Nanobody swaps against an RlpA-like barrel protein

A single phenylalanine is the only aromatic residue in a site crowded with aspartates and glutamates. The site belongs to an RlpA-like protein double-psi beta-barrel domain-containing protein from Actinomycetes. Every structure and binding outcome here is a computer prediction, and none has been measured in an assay.

Target sequence, possibly one domain of the protein: MKRLRTALPVTALTLAVVLGTAGPSNAATTYETEVTAFAAGDNDPVGGAIAYPGGAPRHSTAGGVGTYDDPITVAAYAPALPVGTRIYLSYVKKYFIMEDLCGACRDDWNGSGTRRVDIWIGYYEGTSAELCENRLTLASTSMVVDPDRGLPVDTTPLLGPNGCYL

Starting nanobody: ELQLVESGGGLVQAGGSLTVSCAASGRTFSHYYRAWSRQAPGKERELVAGIKNTGPTTYADTVKGRFTISRDNAKNTLYLQMNSLKPEDTAMYYCAAVFPKMSYGLDGLRYWGQGTQVTVSG

Co-folded model of the target and the binder:
Amino acid sequence: MKRLRTALPVTALTLAVVLGTAGPSNAATTYETEVTAFAAGDNDPVGGAIAYPGGAPRHSTAGGVGTYDDPITVAAYAPALPVGTRIYLSYVKKYFIMEDLCGACRDDWNGSGTRRVDIWIGYYEGTSAELCENRLTLASTSMVVDPDRGLPVDTTPLLGPNGCYL
Amino acid sequence: ELQLVESGGGLVQAGGSLTVSCAASGRTFSHYYRAWSRQAPGKERELVAGIKNTGPTTYADTVKGRFTISRDNAKNTLYLQMNSLKPEDTAMYYCAAVFPKMSYGLDGLRYWGQGTQVTVSG
């Protein structure tokens, strides 16, 4: 199927109307943050339990696909990133939502004021998960807090049966 | 599975130097926070030094300026260089790793080795 001329030129103009309905209650703010990752095998307890469960767009256990409406669980320290806050990380093209506690993030914030978030990557465990966590770890990256809808999204899981997608 | 083996302990005179090492096998450690703790006779275990996966280090006040933590990810090995040793540094030294989400305090440390004894005679 090669329907290149059917959708491209005109449909772009309608996107602005949809964005108006999302009306930002807060302006998006960009911070630099350290990023680390966690999987079920290095959670405490092992599994998907989260400290701040909630209803959509939040979850009862760690999850999410990385869209605006179903953001992935992120662990953080609430004074630095309040519970329920949506963020966007462009290096992985995914939205996240603060719903879990990260003890190391608390220690970093209270010690040096360093921002850090710890992103959920799923239920695969062992060496594959650990190598993926290493590849995802950044000392500093751009984090958009209270991001607008419509940023580029890739819903390919960061950690899957074929390893790390980055 | 993760295994940690400390080595390099021994008897040293006050003012001397010693390096202890922690070899790891079974897992890649480049993304873990790594730490040394110690336990002196009759005392509670205490954190001595830590090093983040991204490089920054922390030290207990009692060892700052005398001890240096480092890691060699290619060799999967953690080091503690101890200089200007004092009799109060006498302890069993343990290495640990911390999952990325966990606290750096003793409560969050996992994967303890059997330890290596450092004895400072003065």

Residues are numbered sequentially along each chain, without an antibody scheme. At the start, the binder's CDR1 loop meets the target helix bearing E130, E133 and N134, while CDR2 reaches target E34 and D108. CDR3 covers the phenylalanine, target F38, along with target D42 to D44 and the helix bearing D107. Each mutant is compared with the parent sequence, meaning the best design so far.

Q: What do G26N in CDR1 and K52H in CDR2 do together?

A: Predicted binding is essentially unchanged, and the parent sequence stays. Binder position 26 has no steady contact either way. K52 forms salt bridges with target E34 and D108 near the like charge of target R116, whereas histidine only grazes D108 and R116. Elsewhere, binder R27 releases target E130 while binder T28 gains packing and a hydrogen bond there, so gains may offset losses.

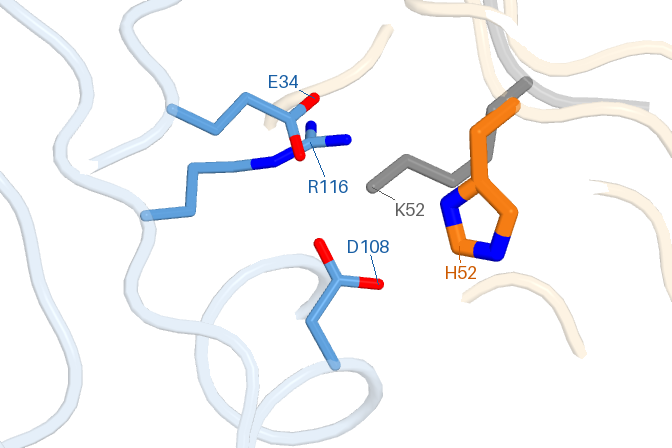
The K52H swap, with the old side chain in gray, the new one in orange, and target E34, D108 and R116 in blue. Only one of the repeated predictions is pictured each time, with dashes for its possible hydrogen bonds; only those that persist from model to model count as bonds in the text.

Q: How does the CDR3 pair S103D and Y104L fare?

A: The modelled interaction gets weaker. In the parent sequence, S103 hydrogen-bonds to target D107, while Y104 lies against target A104, D107 and D108 and hydrogen-bonds to D108 and R116. The mutant cannot be placed reliably. Aspartate may repel D107, and leucine lacks tyrosine's ring and hydroxyl, but the two effects cannot be separated.

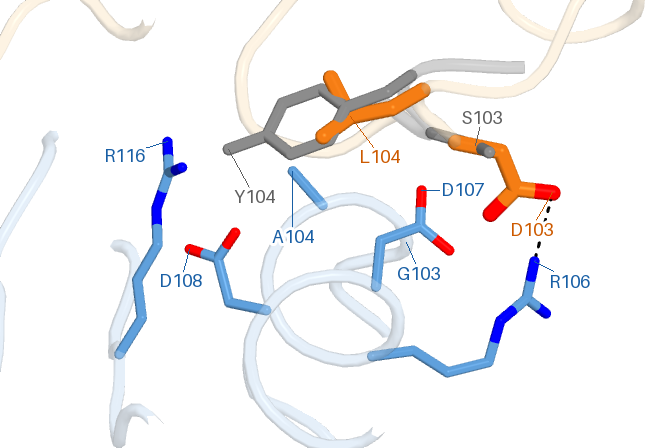
S103D and Y104L beside target A104, D107, D108 and R116.

Q: What happens with G105L in CDR3?

A: Predicted binding is improved, and L105 joins the parent sequence. Glycine only brushes target D107, whereas leucine packs against it. The added surface probably outweighs the loss of the hydrogen bond from binder Y104 to target R116. Even a charged residue has carbon atoms for a nonpolar neighbor to rest on.

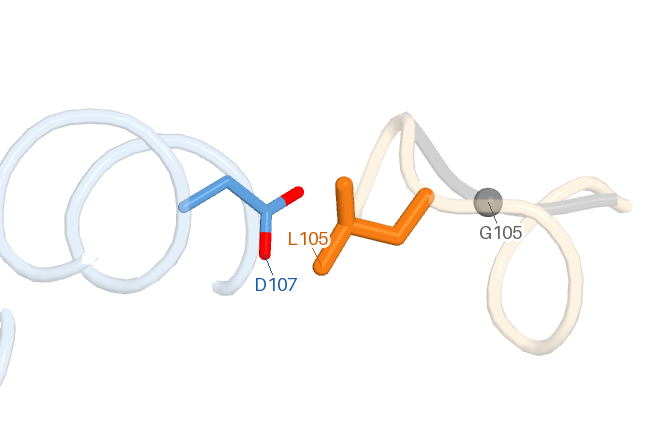
G105L beside target D107.

Q: What is the effect of Y104R in CDR3?

A: This swap is predicted to diminish binding greatly. Tyrosine packs along the target helix and hydrogen-bonds to D108 there, but the arginine mutant has no dependable placement. A positive charge near two aspartates apparently cannot replace the fit of the ring.

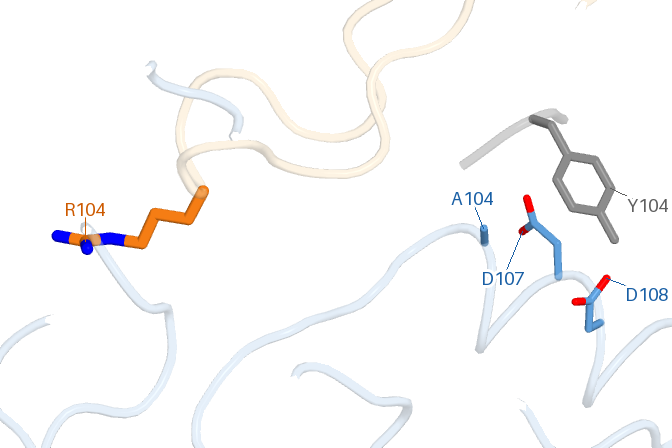
Y104R laid onto the parent's pose, with target A104, D107 and D108.

Q: How does K52Y in CDR2 compare?

A: It is computed to be highly unfavorable. Lysine pairs with target E34 and D108, and with tyrosine the binding arrangement becomes uncertain. Lost charge is probably only part of the cause, since the mutant containing K52H is tolerated. The larger rigid ring may fit poorly.

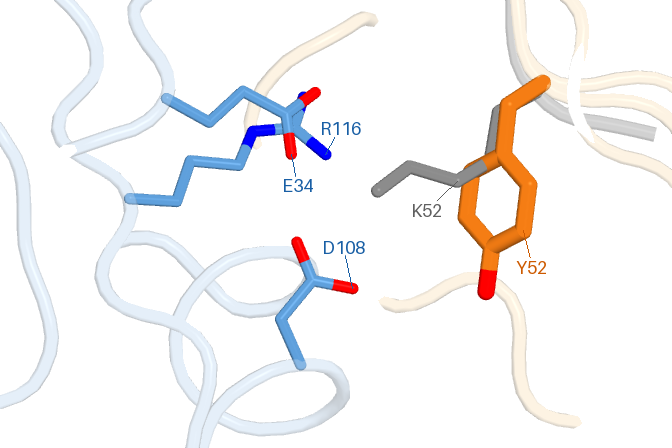
K52Y with target E34, D108 and R116.

Q: What follows from Y104H in CDR3?

A: Predicted binding is sharply reduced, and no trustworthy complex emerges. Histidine is aromatic and can form hydrogen bonds, but it is shorter than tyrosine. It may be unable to reach target D108 while covering target A104 and D107.

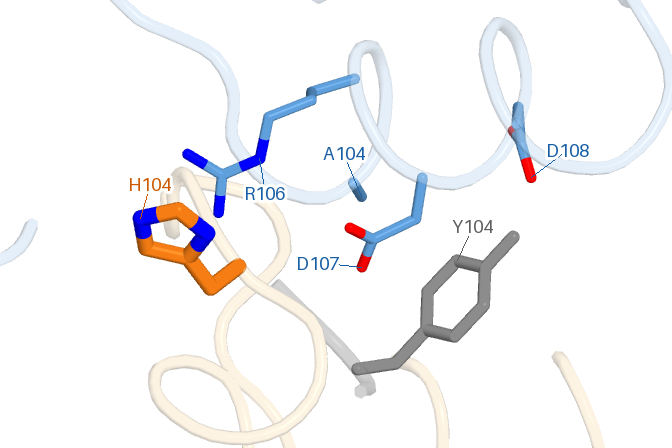
Y104H superimposed on the parent's pose, near target A104, R106, D107 and D108.

Q: What does S103F do in CDR3?

A: The modelled interaction gets much weaker. Serine sits against target G103 and hydrogen-bonds to target D107, while the mutant's position is unresolved. Phenylalanine has no hydroxyl for that bond and probably crowds the start of the helix.

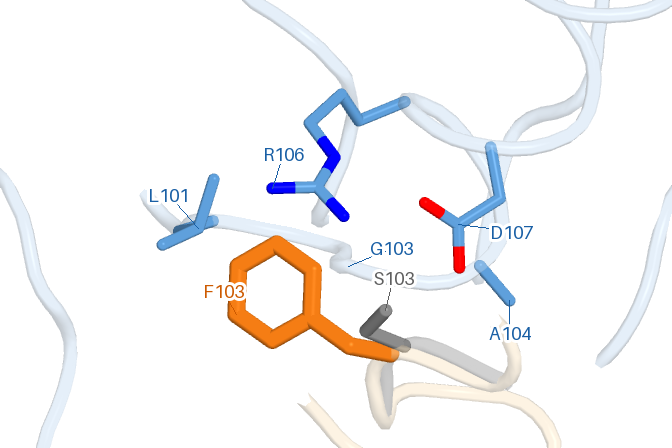
S103F among target L101, G103, A104, R106 and D107.

Q: How do R34M in CDR1 and K52R in CDR2 fare together?

A: The pair is predicted to boost binding, and both swaps are carried forward. Binder position 34 has no steady target contact before or after. R52 keeps the salt bridges to target E34 and D108 and remains near target R116. Binder T28 and K101 gain packing against target L131 and D118 respectively, while Y104 loses its packing against D108. Arginine's broad charged group may span two carboxylates well, but neither swap can take the credit alone.

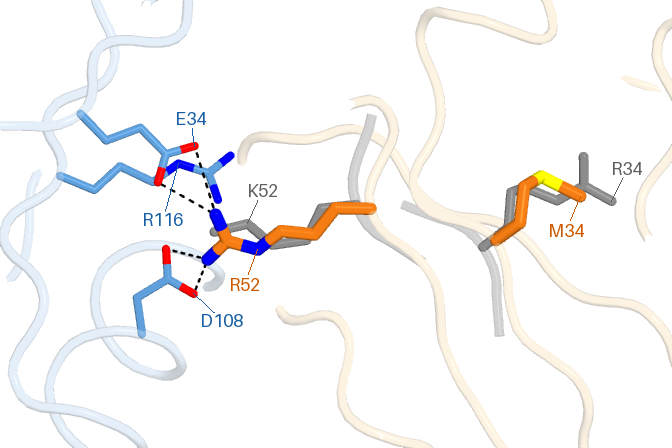
K52R and R34M, with target E34, D108 and R116.

Q: What about S103N in CDR3?

A: It is predicted to be severely damaging. Serine's contacts with target G103 and D107 give way to an uncertain complex. Asparagine can donate hydrogen bonds, so this result, alongside S103F, suggests that small size matters here.

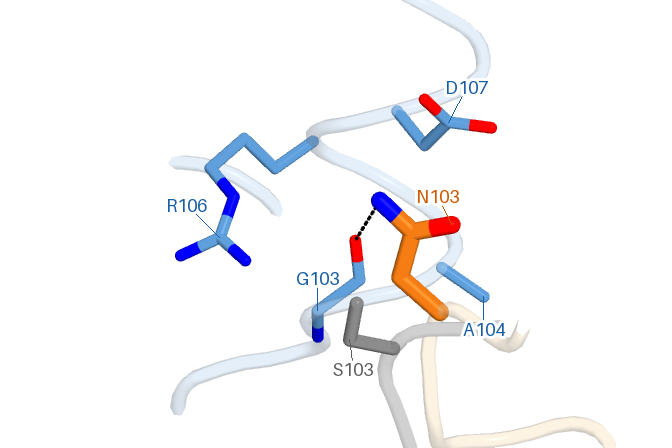
S103N near target G103, A104, R106 and D107.

Q: What comes of R27Q and H31M, both in CDR1?

A: Predicted binding is reduced. Glutamine gives up R27's salt bridge to target E130. Methionine rests against target D42 and E130 but lacks histidine's hydrogen bonds to target D42, E133 and N134. Binder T28 also loses its backbone bond to E130 and its packing against target L131. The missing polar contacts are a likely cause, though each swap's share is unknown.

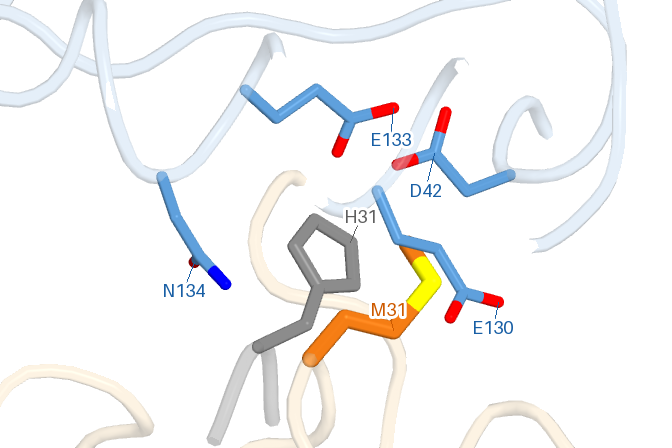
H31M with target D42, E130, E133 and N134.

Q: How does the design respond to Y104N in CDR3?

A: The swap is computed to be very unfavorable. Tyrosine covers target A104 and D107 and bonds to both the backbone and side chain of target D108, while the mutant finds no convincing placement. As with arginine and histidine, polarity seems insufficient without tyrosine's shape.

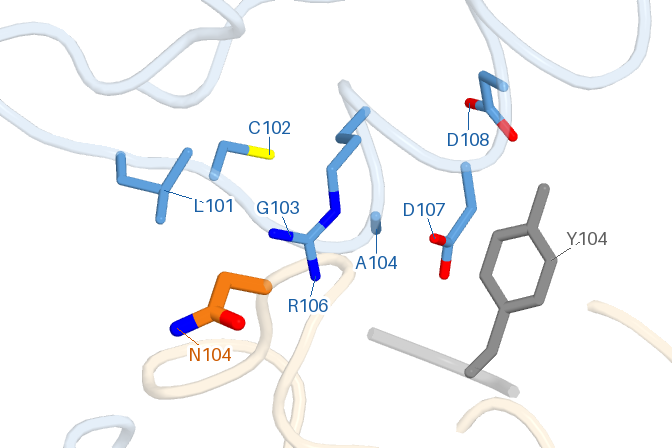
Y104N laid onto the parent's pose, with target residues including A104, D107 and D108.

Q: What does R27N do in CDR1?

A: The modelled interaction becomes far weaker. Asparagine only skims target T127 and L131, and target E130 loses both the salt bridge and the backbone bond from binder T28. The tolerated G26N and K52H mutant also loses this bridge but gains T28 contacts, so a hold on E130 by some route may be what counts.

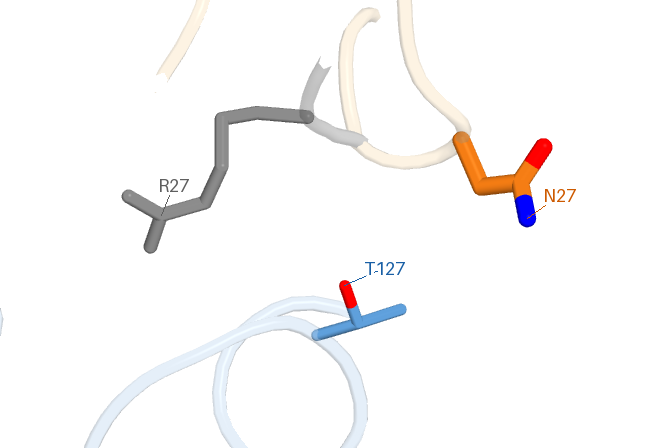
R27N near target T127, with the parent binder laid onto the mutant's pose.

Q: What is the result of M102H in CDR3?

A: Predicted binding is greatly reduced. Methionine leans on target N43, and its backbone hydrogen-bonds to that of target A104. The mutant cannot be positioned with confidence. A rigid polar ring may not fit where the flexible chain does, which could disturb the backbone pairing.

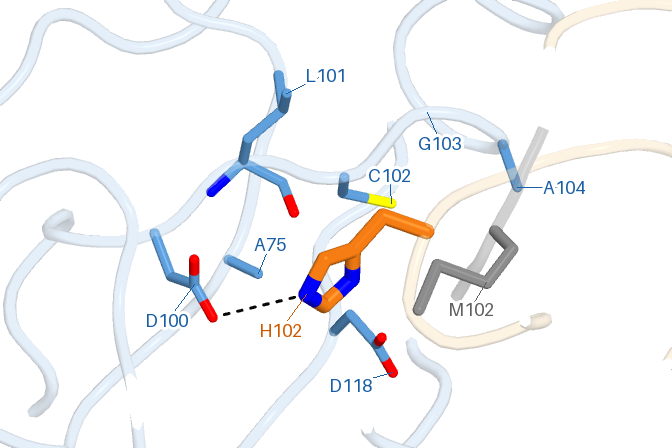
M102H with target A75, D100 to A104, and D118.

Q: How does P100G in CDR3 fare?

A: It is predicted to diminish binding. Glycine preserves the backbone hydrogen bond to target R116, but binder M102 no longer packs against target N43. Proline restricts backbone motion, so it probably helps hold the loop in shape.

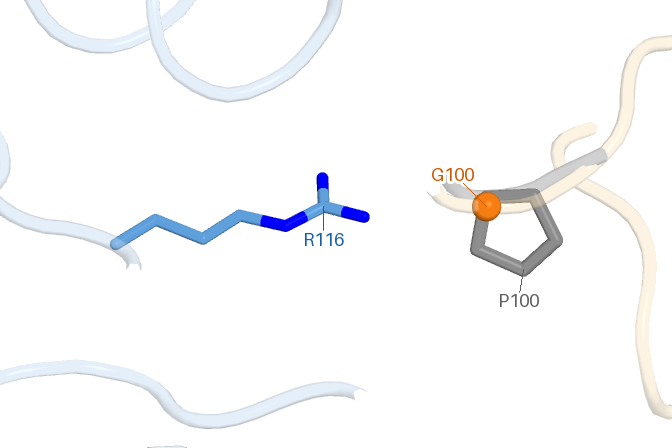
P100G beside target R116.

Q: What happens with R110Q in CDR3?

A: The swap is predicted to be highly damaging. Arginine lies against target D44 and forms a salt bridge with it, whereas the mutant has no reliable binding geometry. Glutamine is shorter and neutral, which suggests that charge, reach or both matter.

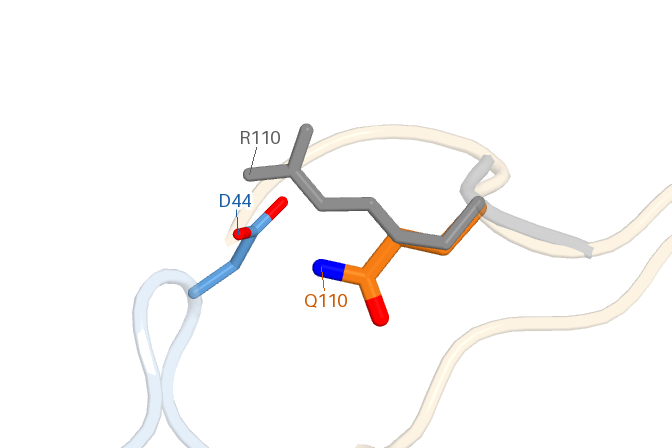
R110Q superimposed on the parent's pose, beside target D44.

Q: What is the effect of P56I in CDR2?

A: The modelled interaction gets stronger, and the swap is kept. Neither residue contacts the target steadily, so direct contact does not explain the gain. Binder N53 and the backbone of binder S30 both gain hydrogen bonds to target N134, perhaps because the loops settle differently without proline.

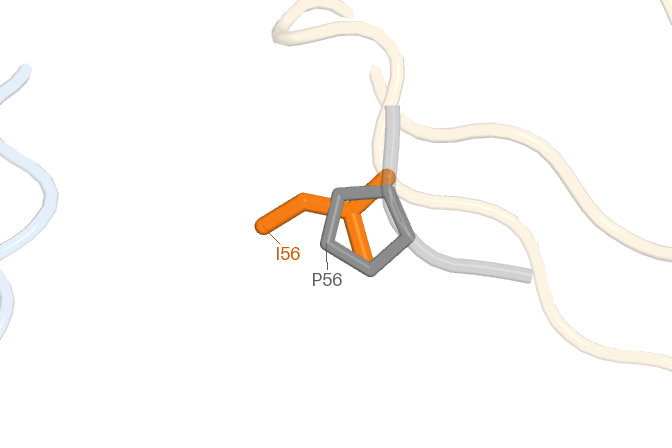
The P56I swap in the binder.

The best design overall carries R34M, K52R, P56I and G105L, and its predicted binding is much improved over the start, with a confidently modelled interface.

Final sequence: ELQLVESGGGLVQAGGSLTVSCAASGRTFSHYYMAWSRQAPGKERELVAGIRNTGITTYADTVKGRFTISRDNAKNTLYLQMNSLKPEDTAMYYCAAVFPKMSYLLDGLRYWGQGTQVTVSG

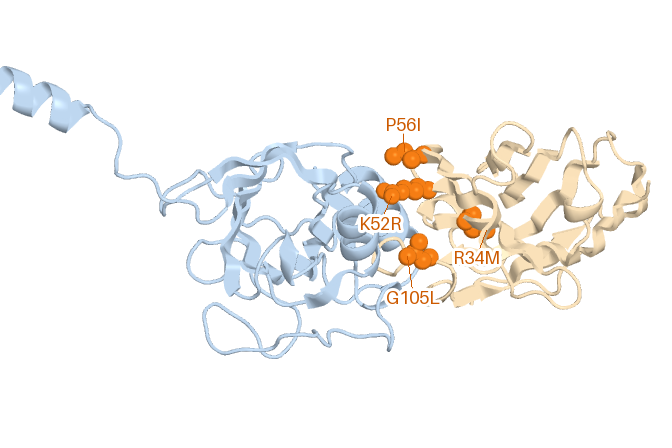
The whole final complex, with the target in pale blue, the binder in pale orange, and side chains that differ from the start as orange spheres.

Against this acidic site, the predictions favor well-placed positive charges. Binder R27 pairs with target E130, R52 with target E34 and D108, and R110 with target D44. Binder K101 pairs with target D100 and covers target F38, although no mutant tests it. In CDR1, the favored design keeps hydrogen-bonding side chains at T28 and H31, facing the target helix around E130.

In CDR3, the predictions favor shape as well: rigid proline at 100, flexible methionine at 102, small serine at 103, tyrosine at 104 and leucine at 105, the last three gathered around target D107. They weigh against glycine at binder position 100, histidine at 102, larger side chains at 103, tyrosine at 52, and shorter neutral residues at 27 or 110. They also disfavor every replacement tried for Y104, even arginine, whose charge complements the site.